# Antibody Fv variants against a LexA repressor DNA-binding domain protein

The binder covered a patch of helix and adjoining loops, including a proline-containing stretch near the N-terminus, on a bacterial LexA repressor DNA-binding domain-containing protein. All structures and binding effects described here were computed and would need confirmation by experiment.

Target sequence: MAAPPRFTEKQGQCLAFIWAYSQINERAPAERDLQRYSGVTPPSVHQMVLTLERVGLIRRKPGVARSIELLVNHNCLPTLQPNQPVKSSVQRY

Starting Fv: VH: QVQLVQSGAEVKKPGASVKVSCKASGYTPTSNLMHWVRQAPGQGLEWMGYINLYVGYTKYNEKFRGKATMTSDTSASTAYMELSSLRSDDTAVYYCARLKGPEVGLAYWGQGTTVTVSS VL: DIVMTQSPSTLSASVGDRVTITCKASQDIYTNLAWYQQKPGKAPKLLISDATKLQSGVPSRFSGSGSGTEFTLTISSLQPDDFATYFCQQLGSTPYTFGQGTKLEIK

Structure prediction before any mutation:
């Protein structure tokens, strides 16, 4: 069995949210749903999604809402933490 | 430190196929993709696609769909790209490359594999 | 596909000159842009990530600026080692397209 993929703590939380949201709602989250969860600005959420794709943790169809699919086994994901208070409007993931 | 070592130069006739390898060594903590980039003689760089080394998912530049097939052997830390039905305009240097982490840019490059297609 | 247009295609300059290379994206790529230097017979070398972040080991005379659709690479005082071909690449949306390149030659 190959070693699990590596991701940062912030990336892991985002992936855990995507998985949990998808299980509850039977569809992928939109970027708006990620914004509500993370408490960061829409541009920061979009950059985070692009980063997750660029590092190979998700796939998606550009321009298509709710097309995010995890490329990691959900058993490798961290326990999802509660939403955080709104912080700085710009952050790097 | 990541090193990418590619297989040696190939000379092929039109209609043949070729399989280029790229062996990764070292540690890349937050990147799971191997990218392939082509450069025809005297020309610019063209992104061909990537393969996810963890799960084997591939993304191709549509220009190379049907021409290139990317595979991997995770036990050997090696990615492969096969080019089929070679034509003279497939003559190029083929590079593998990887991100360092979440930063935007291909930080690690193989030395390149020259594929020459001539009759 | 996002088209990356570099200008100029060829640039002649002298040692000590200030050089600016421009890259324009056909749609908003935010800061998802990288700059590379390539010398004959060698693989490309990453100079600038994330539009503005200078890579370790790259001389401070190199700088990148821009966001959205227009980006520049600047060499503040050209040195002999800087004569090469320069490429931009967008990594915002697949296919991750390159600009056509700018060949920087000795005047």

Numbering is sequential along each chain. Binder residues are marked VH or VL, and unmarked residues belong to the target. Each mutant was built on and compared with the current lead, initially the starting Fv.

## 1. VL N32→Q/Y96→Q

VL N32, in CDR-L1, hydrogen-bonded to Q47 and R54, while VL Y96, in CDR-L3, grazed E53 and R54. Replacing both with glutamine sharply reduced predicted binding. No reliable pose emerged. A longer amide may have misplaced the hydrogen bonds, but the two effects could not be separated.

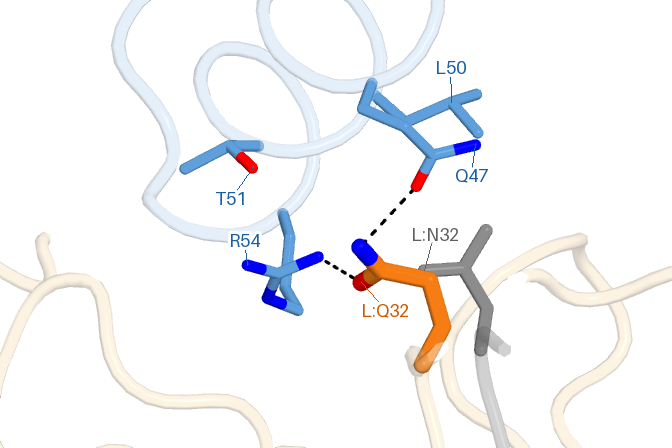
VL N32→Q near Q47 and R54, with the old side chain gray, the new one orange and target residues blue. In every panel, a dashed line is a polar contact in that particular model; only those that persist from model to model count as bonds in the text.

## 2. VH Y54→K/VL G92→L

VH Y54, in CDR-H2, rested on P4 and P5, and VL G92, in CDR-L3, lightly touched L50 and R60. This mutant was predicted to grip the target less tightly. It could not be placed with confidence. Lost aromatic packing on proline, crowding by leucine, or both may have contributed.

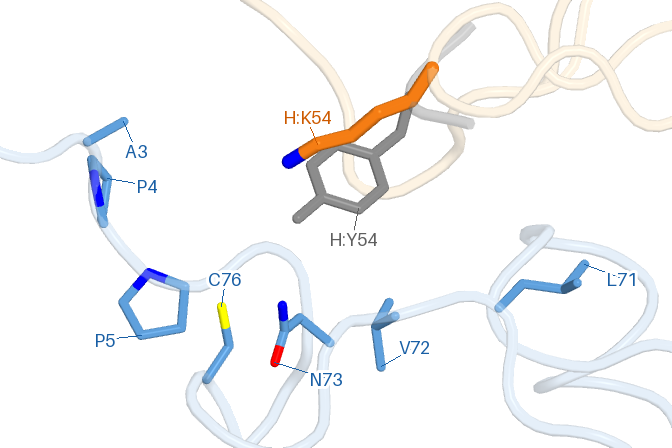
VH Y54→K near P4, P5 and V72.

## 3. VH N32→K

VH N32, in CDR-H1, hydrogen-bonded to the V55 backbone through both its side chain and its backbone. With lysine introduced, predicted affinity fell steeply. The pose was uncertain, but a positive charge probably suited the largely nonpolar surroundings, close to R6, poorly.

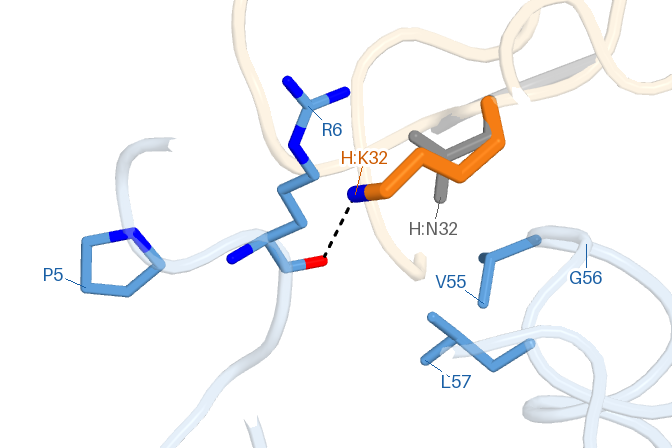
VH N32→K near P5, R6 and V55.

## 4. VH Y54→D/VL L91→R

VH Y54 covered P4 and P5, while VL L91, in CDR-L3, lay against R54 and hydrogen-bonded to it through the backbone. After these mutations, computed affinity was far lower. No dependable complex was obtained. Arginine may have repelled R54, and aspartate would be a poor partner for prolines.

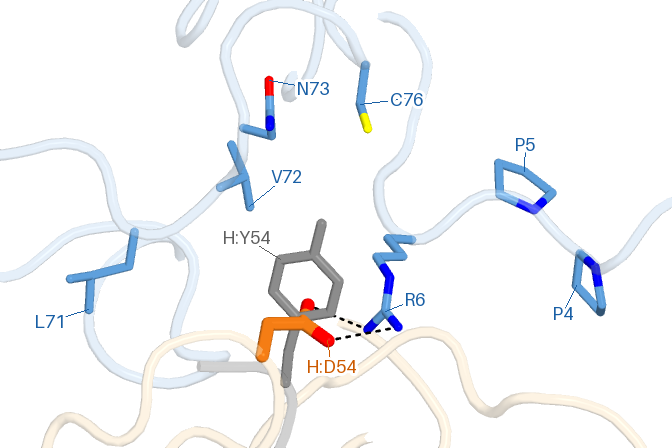
VH Y54→D near P4, P5 and V72.

## 5. VH P29→S/N32→Y

In CDR-H1, VH P29 brushed R6 and VH N32 bonded to the V55 backbone. The pair left predicted binding essentially as it was and was not kept. Serine packed against R6, and tyrosine covered P5, G56 and L57 and hydrogen-bonded to the R6 backbone. Losing the V55 bonds and the contact of VH Y54 with P4 may have offset these gains.

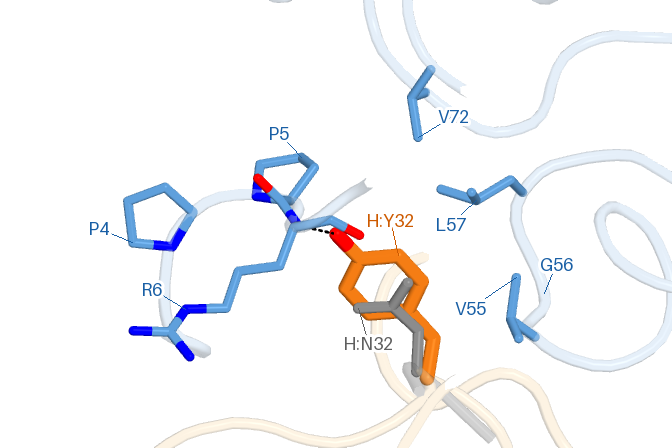
VH N32→Y near P5, R6, G56 and L57.

## 6. VH Y27→I/N32→Y

VH Y27, in CDR-H1, packed against and hydrogen-bonded to R6, while VH N32 engaged V55. This form was expected to grip about as tightly as the current lead. Isoleucine made no lasting contact. Tyrosine formed the same contacts as in mutant 5 and kept the backbone bond to V55, so gains and losses may have balanced.

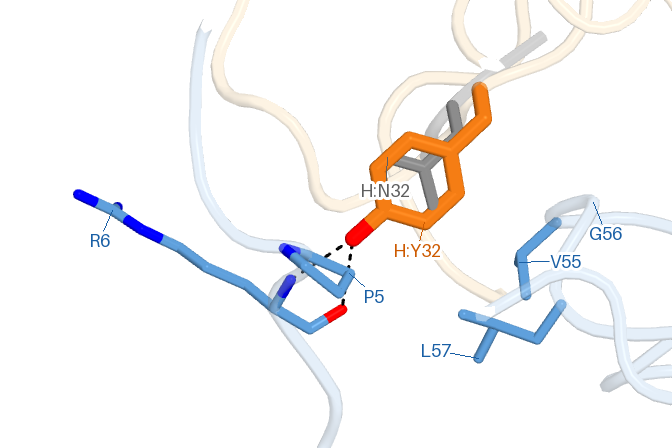
VH N32→Y near P5, R6 and V55.

## 7. VL D50→E

VL D50, in CDR-L2, formed a salt bridge with R92. With glutamate introduced, modelled affinity fell. No trustworthy pose resulted. Because the charge was conserved, the extra length was the likely problem.

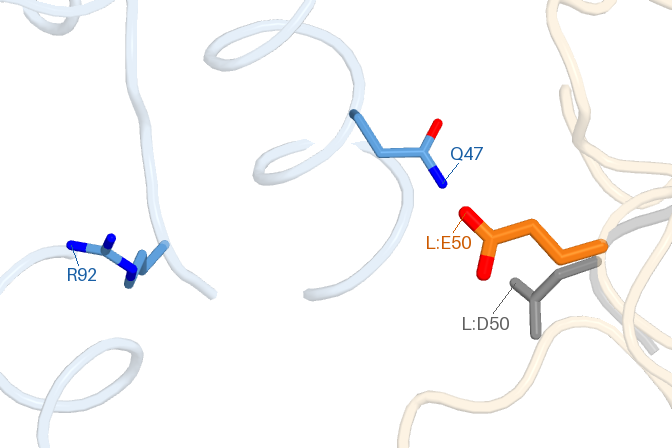
VL D50→E near Q47 and R92.

## 8. VH Y27→W

VH Y27 engaged R6 by packing and a hydrogen bond. After the change to tryptophan, predicted affinity was about the same, and the starting Fv remained the current lead. The indole only skimmed R6, suggesting that the original contact contributed little.

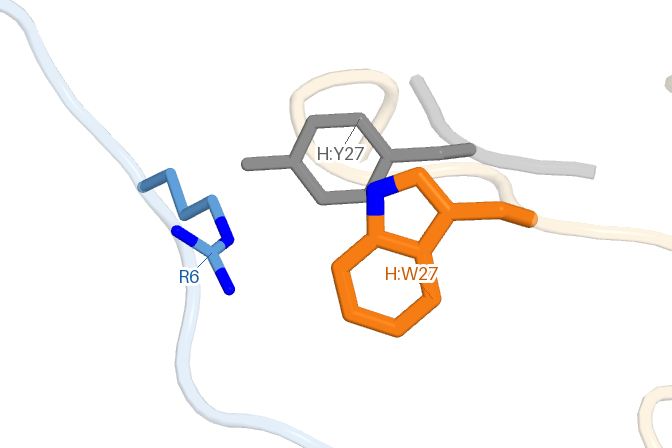
VH Y27→W near R6.

## 9. VH N32→L

VH N32 made two hydrogen bonds to the V55 backbone. Leucine boosted predicted binding, and this mutant became the current lead. It retained the backbone-to-backbone bond and packed against G56, although VH Y54 lost contact with P4. A compact hydrophobic side chain apparently suited this nonpolar patch better than an amide, a charge or a large ring.

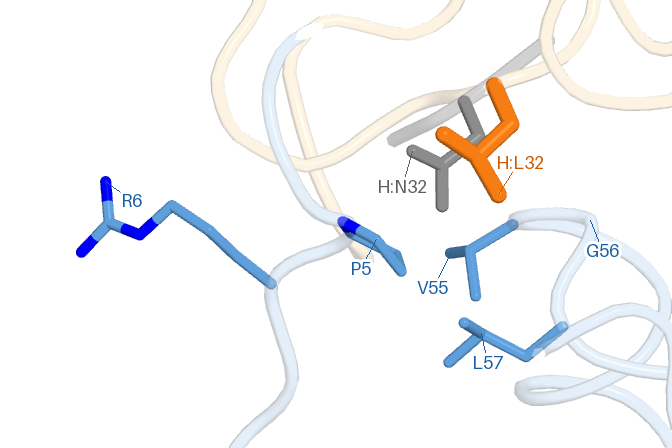
VH N32→L near P5, V55 and G56.

## 10. VH P102→D

VH P102, in CDR-H3, made marginal contact with T51, R54 and V55. The aspartate form was predicted to grip more tightly and became the current lead. The new residue hydrogen-bonded to Q11, while VH L32 gained packing on P5 and VH L33 on V55. The carboxylate probably helped by offering Q11 an acceptor that the proline side chain lacked.

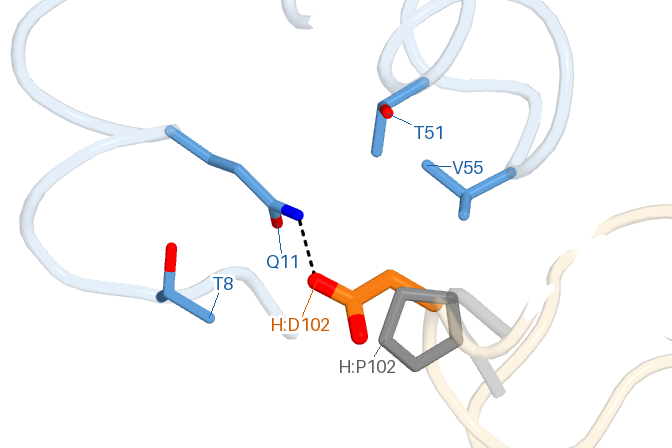
VH P102→D near T8, Q11 and T51.

## 11. VH L33→N/VL T94→P

VH L33, in CDR-H1, lay against V55 and G56, whereas VL T94, in CDR-L3, had no persistent contact. With both mutations introduced, computed affinity rose, and both were carried forward. Asparagine hydrogen-bonded to the R54 backbone and proline packed against E53, while VL L91 lost its packing on R54. Either new contact, or both, could explain the gain.

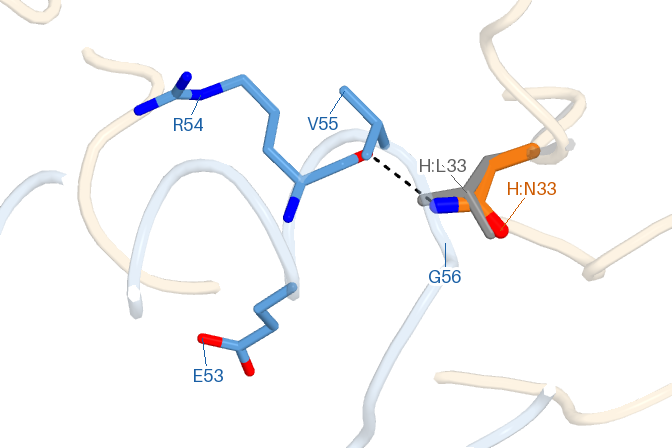
VH L33→N near E53, R54 and V55.

## 12. VH V55→F

VH V55, in CDR-H2, sat against L71. After mutation to phenylalanine, predicted affinity was lower. The ring reached L71 and V72, and VH Y27 gained a hydrogen bond to R6, but VH Y57 lost its contact with L71. The added bulk may have displaced more useful packing.

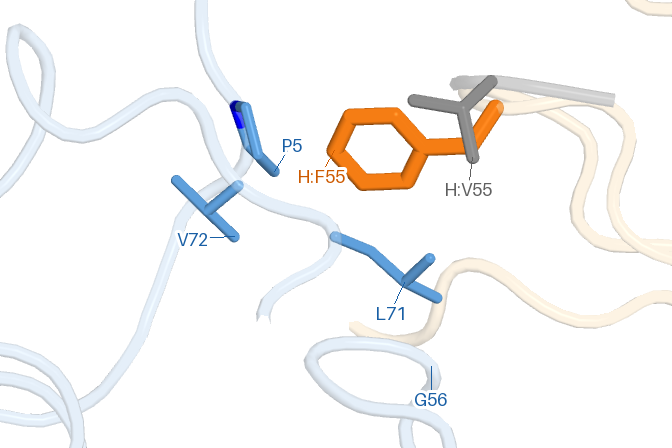
VH V55→F near L71 and V72.

## 13. VL Y30→R/G92→N

VL Y30, in CDR-L1, rested on H46 and L50, and VL G92 grazed L50 and R54. The two mutations left modelled binding largely unchanged and were not retained. Arginine packed against P43 and H46, apparently trading one contact for another, while asparagine stayed as peripheral as glycine.

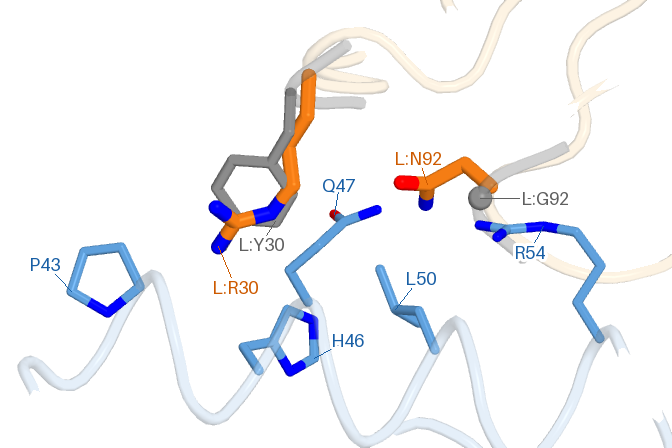
VL Y30→R/G92→N near P43, H46, L50 and R54.

## 14. VL Y30→V

The VL Y30 ring covered H46 and L50. The valine form was predicted to hold the target about as tightly. Valine made only a glancing contact with Q47, implying that the aromatic packing was dispensable.

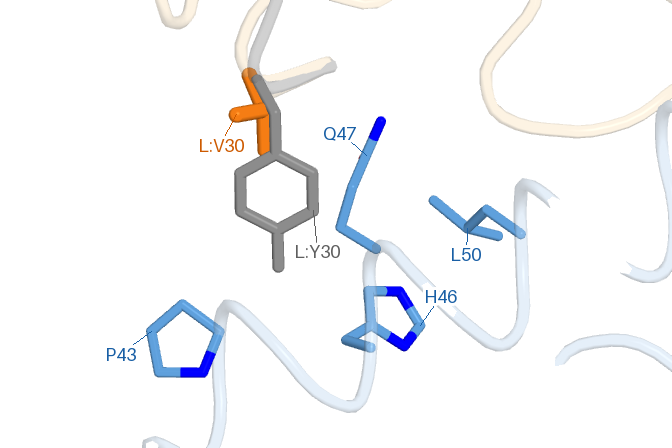
VL Y30→V near H46, Q47 and L50.

## 15. VL N32→R

VL N32 bridged Q47 and R54 with hydrogen bonds. With arginine introduced, predicted affinity fell sharply. Arginine hydrogen-bonded to Q47 and T51, VH D102 and VL L91 gained contacts with R54, and VL Y30 shifted from H46 to Q47. However, the asparagine's bond to R54 gave way to a nearby positive charge, and repulsion probably outweighed the added contacts.

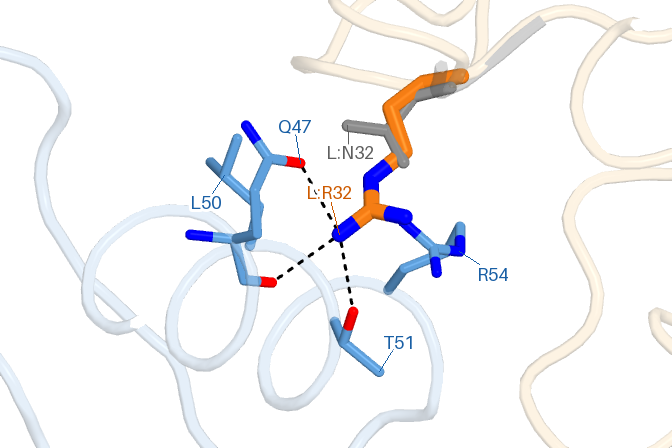
VL N32→R near Q47, T51 and R54.

## 16. VH S31→D/VL Y30→F

VH S31, in CDR-H1, brushed V55, and VL Y30 lay on H46 and L50. After these mutations, computed affinity was about the same, and neither was kept. Phenylalanine preserved the packing, and aspartate scarcely reached R54 and V55, consistent with a little-altered interface.

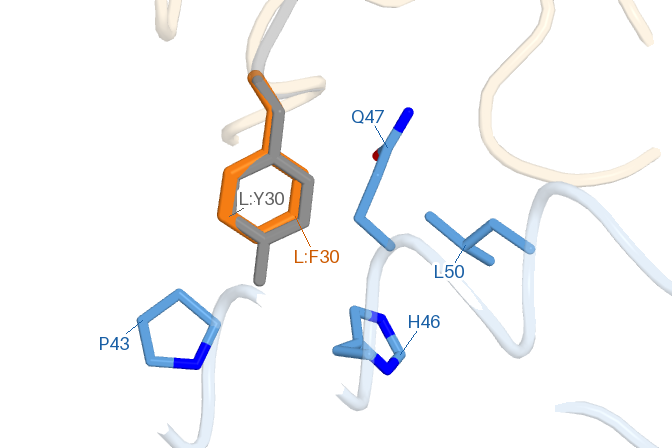
VL Y30→F near H46 and L50.

## 17. VH D102→P

VH D102 hydrogen-bonded to Q11. Restoring proline reduced predicted binding, so aspartate stayed. Proline only grazed Q11, T51, R54 and V55, and VL N32 lost its bond to R54, although VL L91 regained packing there. The missing hydrogen bonds were the likely cause.

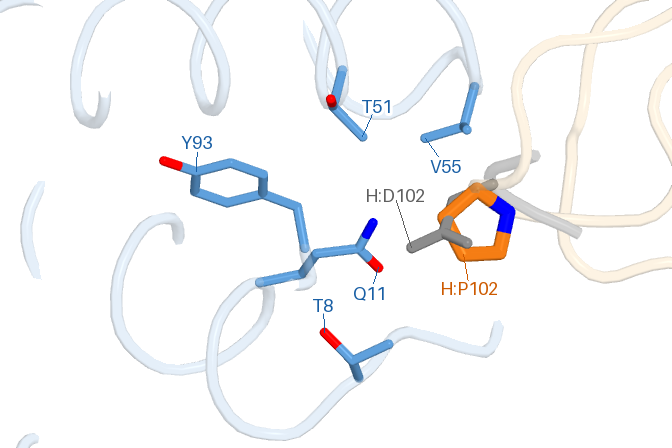
VH D102→P near Q11, T51 and V55.

## Final design and target preferences

The best design overall was mutant 11, carrying VH N32→L/L33→N/P102→D and VL T94→P. It was predicted to bind far better than the starting Fv, with a confidently modelled interface.

Final Fv: VH: QVQLVQSGAEVKKPGASVKVSCKASGYTPTSLNMHWVRQAPGQGLEWMGYINLYVGYTKYNEKFRGKATMTSDTSASTAYMELSSLRSDDTAVYYCARLKGDEVGLAYWGQGTTVTVSS VL: DIVMTQSPSTLSASVGDRVTITCKASQDIYTNLAWYQQKPGKAPKLLISDATKLQSGVPSRFSGSGSGTEFTLTISSLQPDDFATYFCQQLGSPPYTFGQGTKLEIK

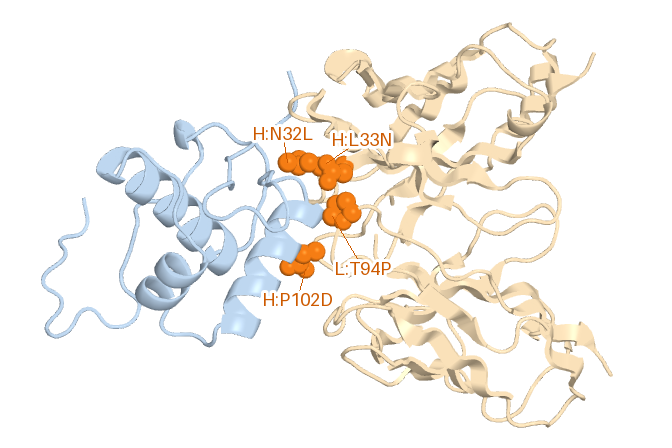
The final complex, with the target pale blue, the binder pale orange and side chains that differ from the start as orange spheres.

The predictions favored surrounding R54 with neutral hydrogen-bonding partners: VL N32, which also reached Q47, the VL L91 backbone, and VH N33, whose benefit was seen only together with VL P94 against E53. They also favored a compact hydrophobic residue at VH 32, against P5 and G56, and an acceptor such as aspartate at VH 102, facing Q11. VH Y54, VH V55 and VH Y57 supplied nonpolar packing across P5, R59, L71 and V72, whereas VH 27 and VL 30 tolerated substitution.

The predictions disfavored positive charge at VH 32 or beside R54, extra length at VL 50 and extra bulk at VH 55. Charged residues at VH 54 also fared poorly, although they were tested only in double mutants. Added contacts alone were not enough when they came with a like charge or disturbed a neighbor's packing.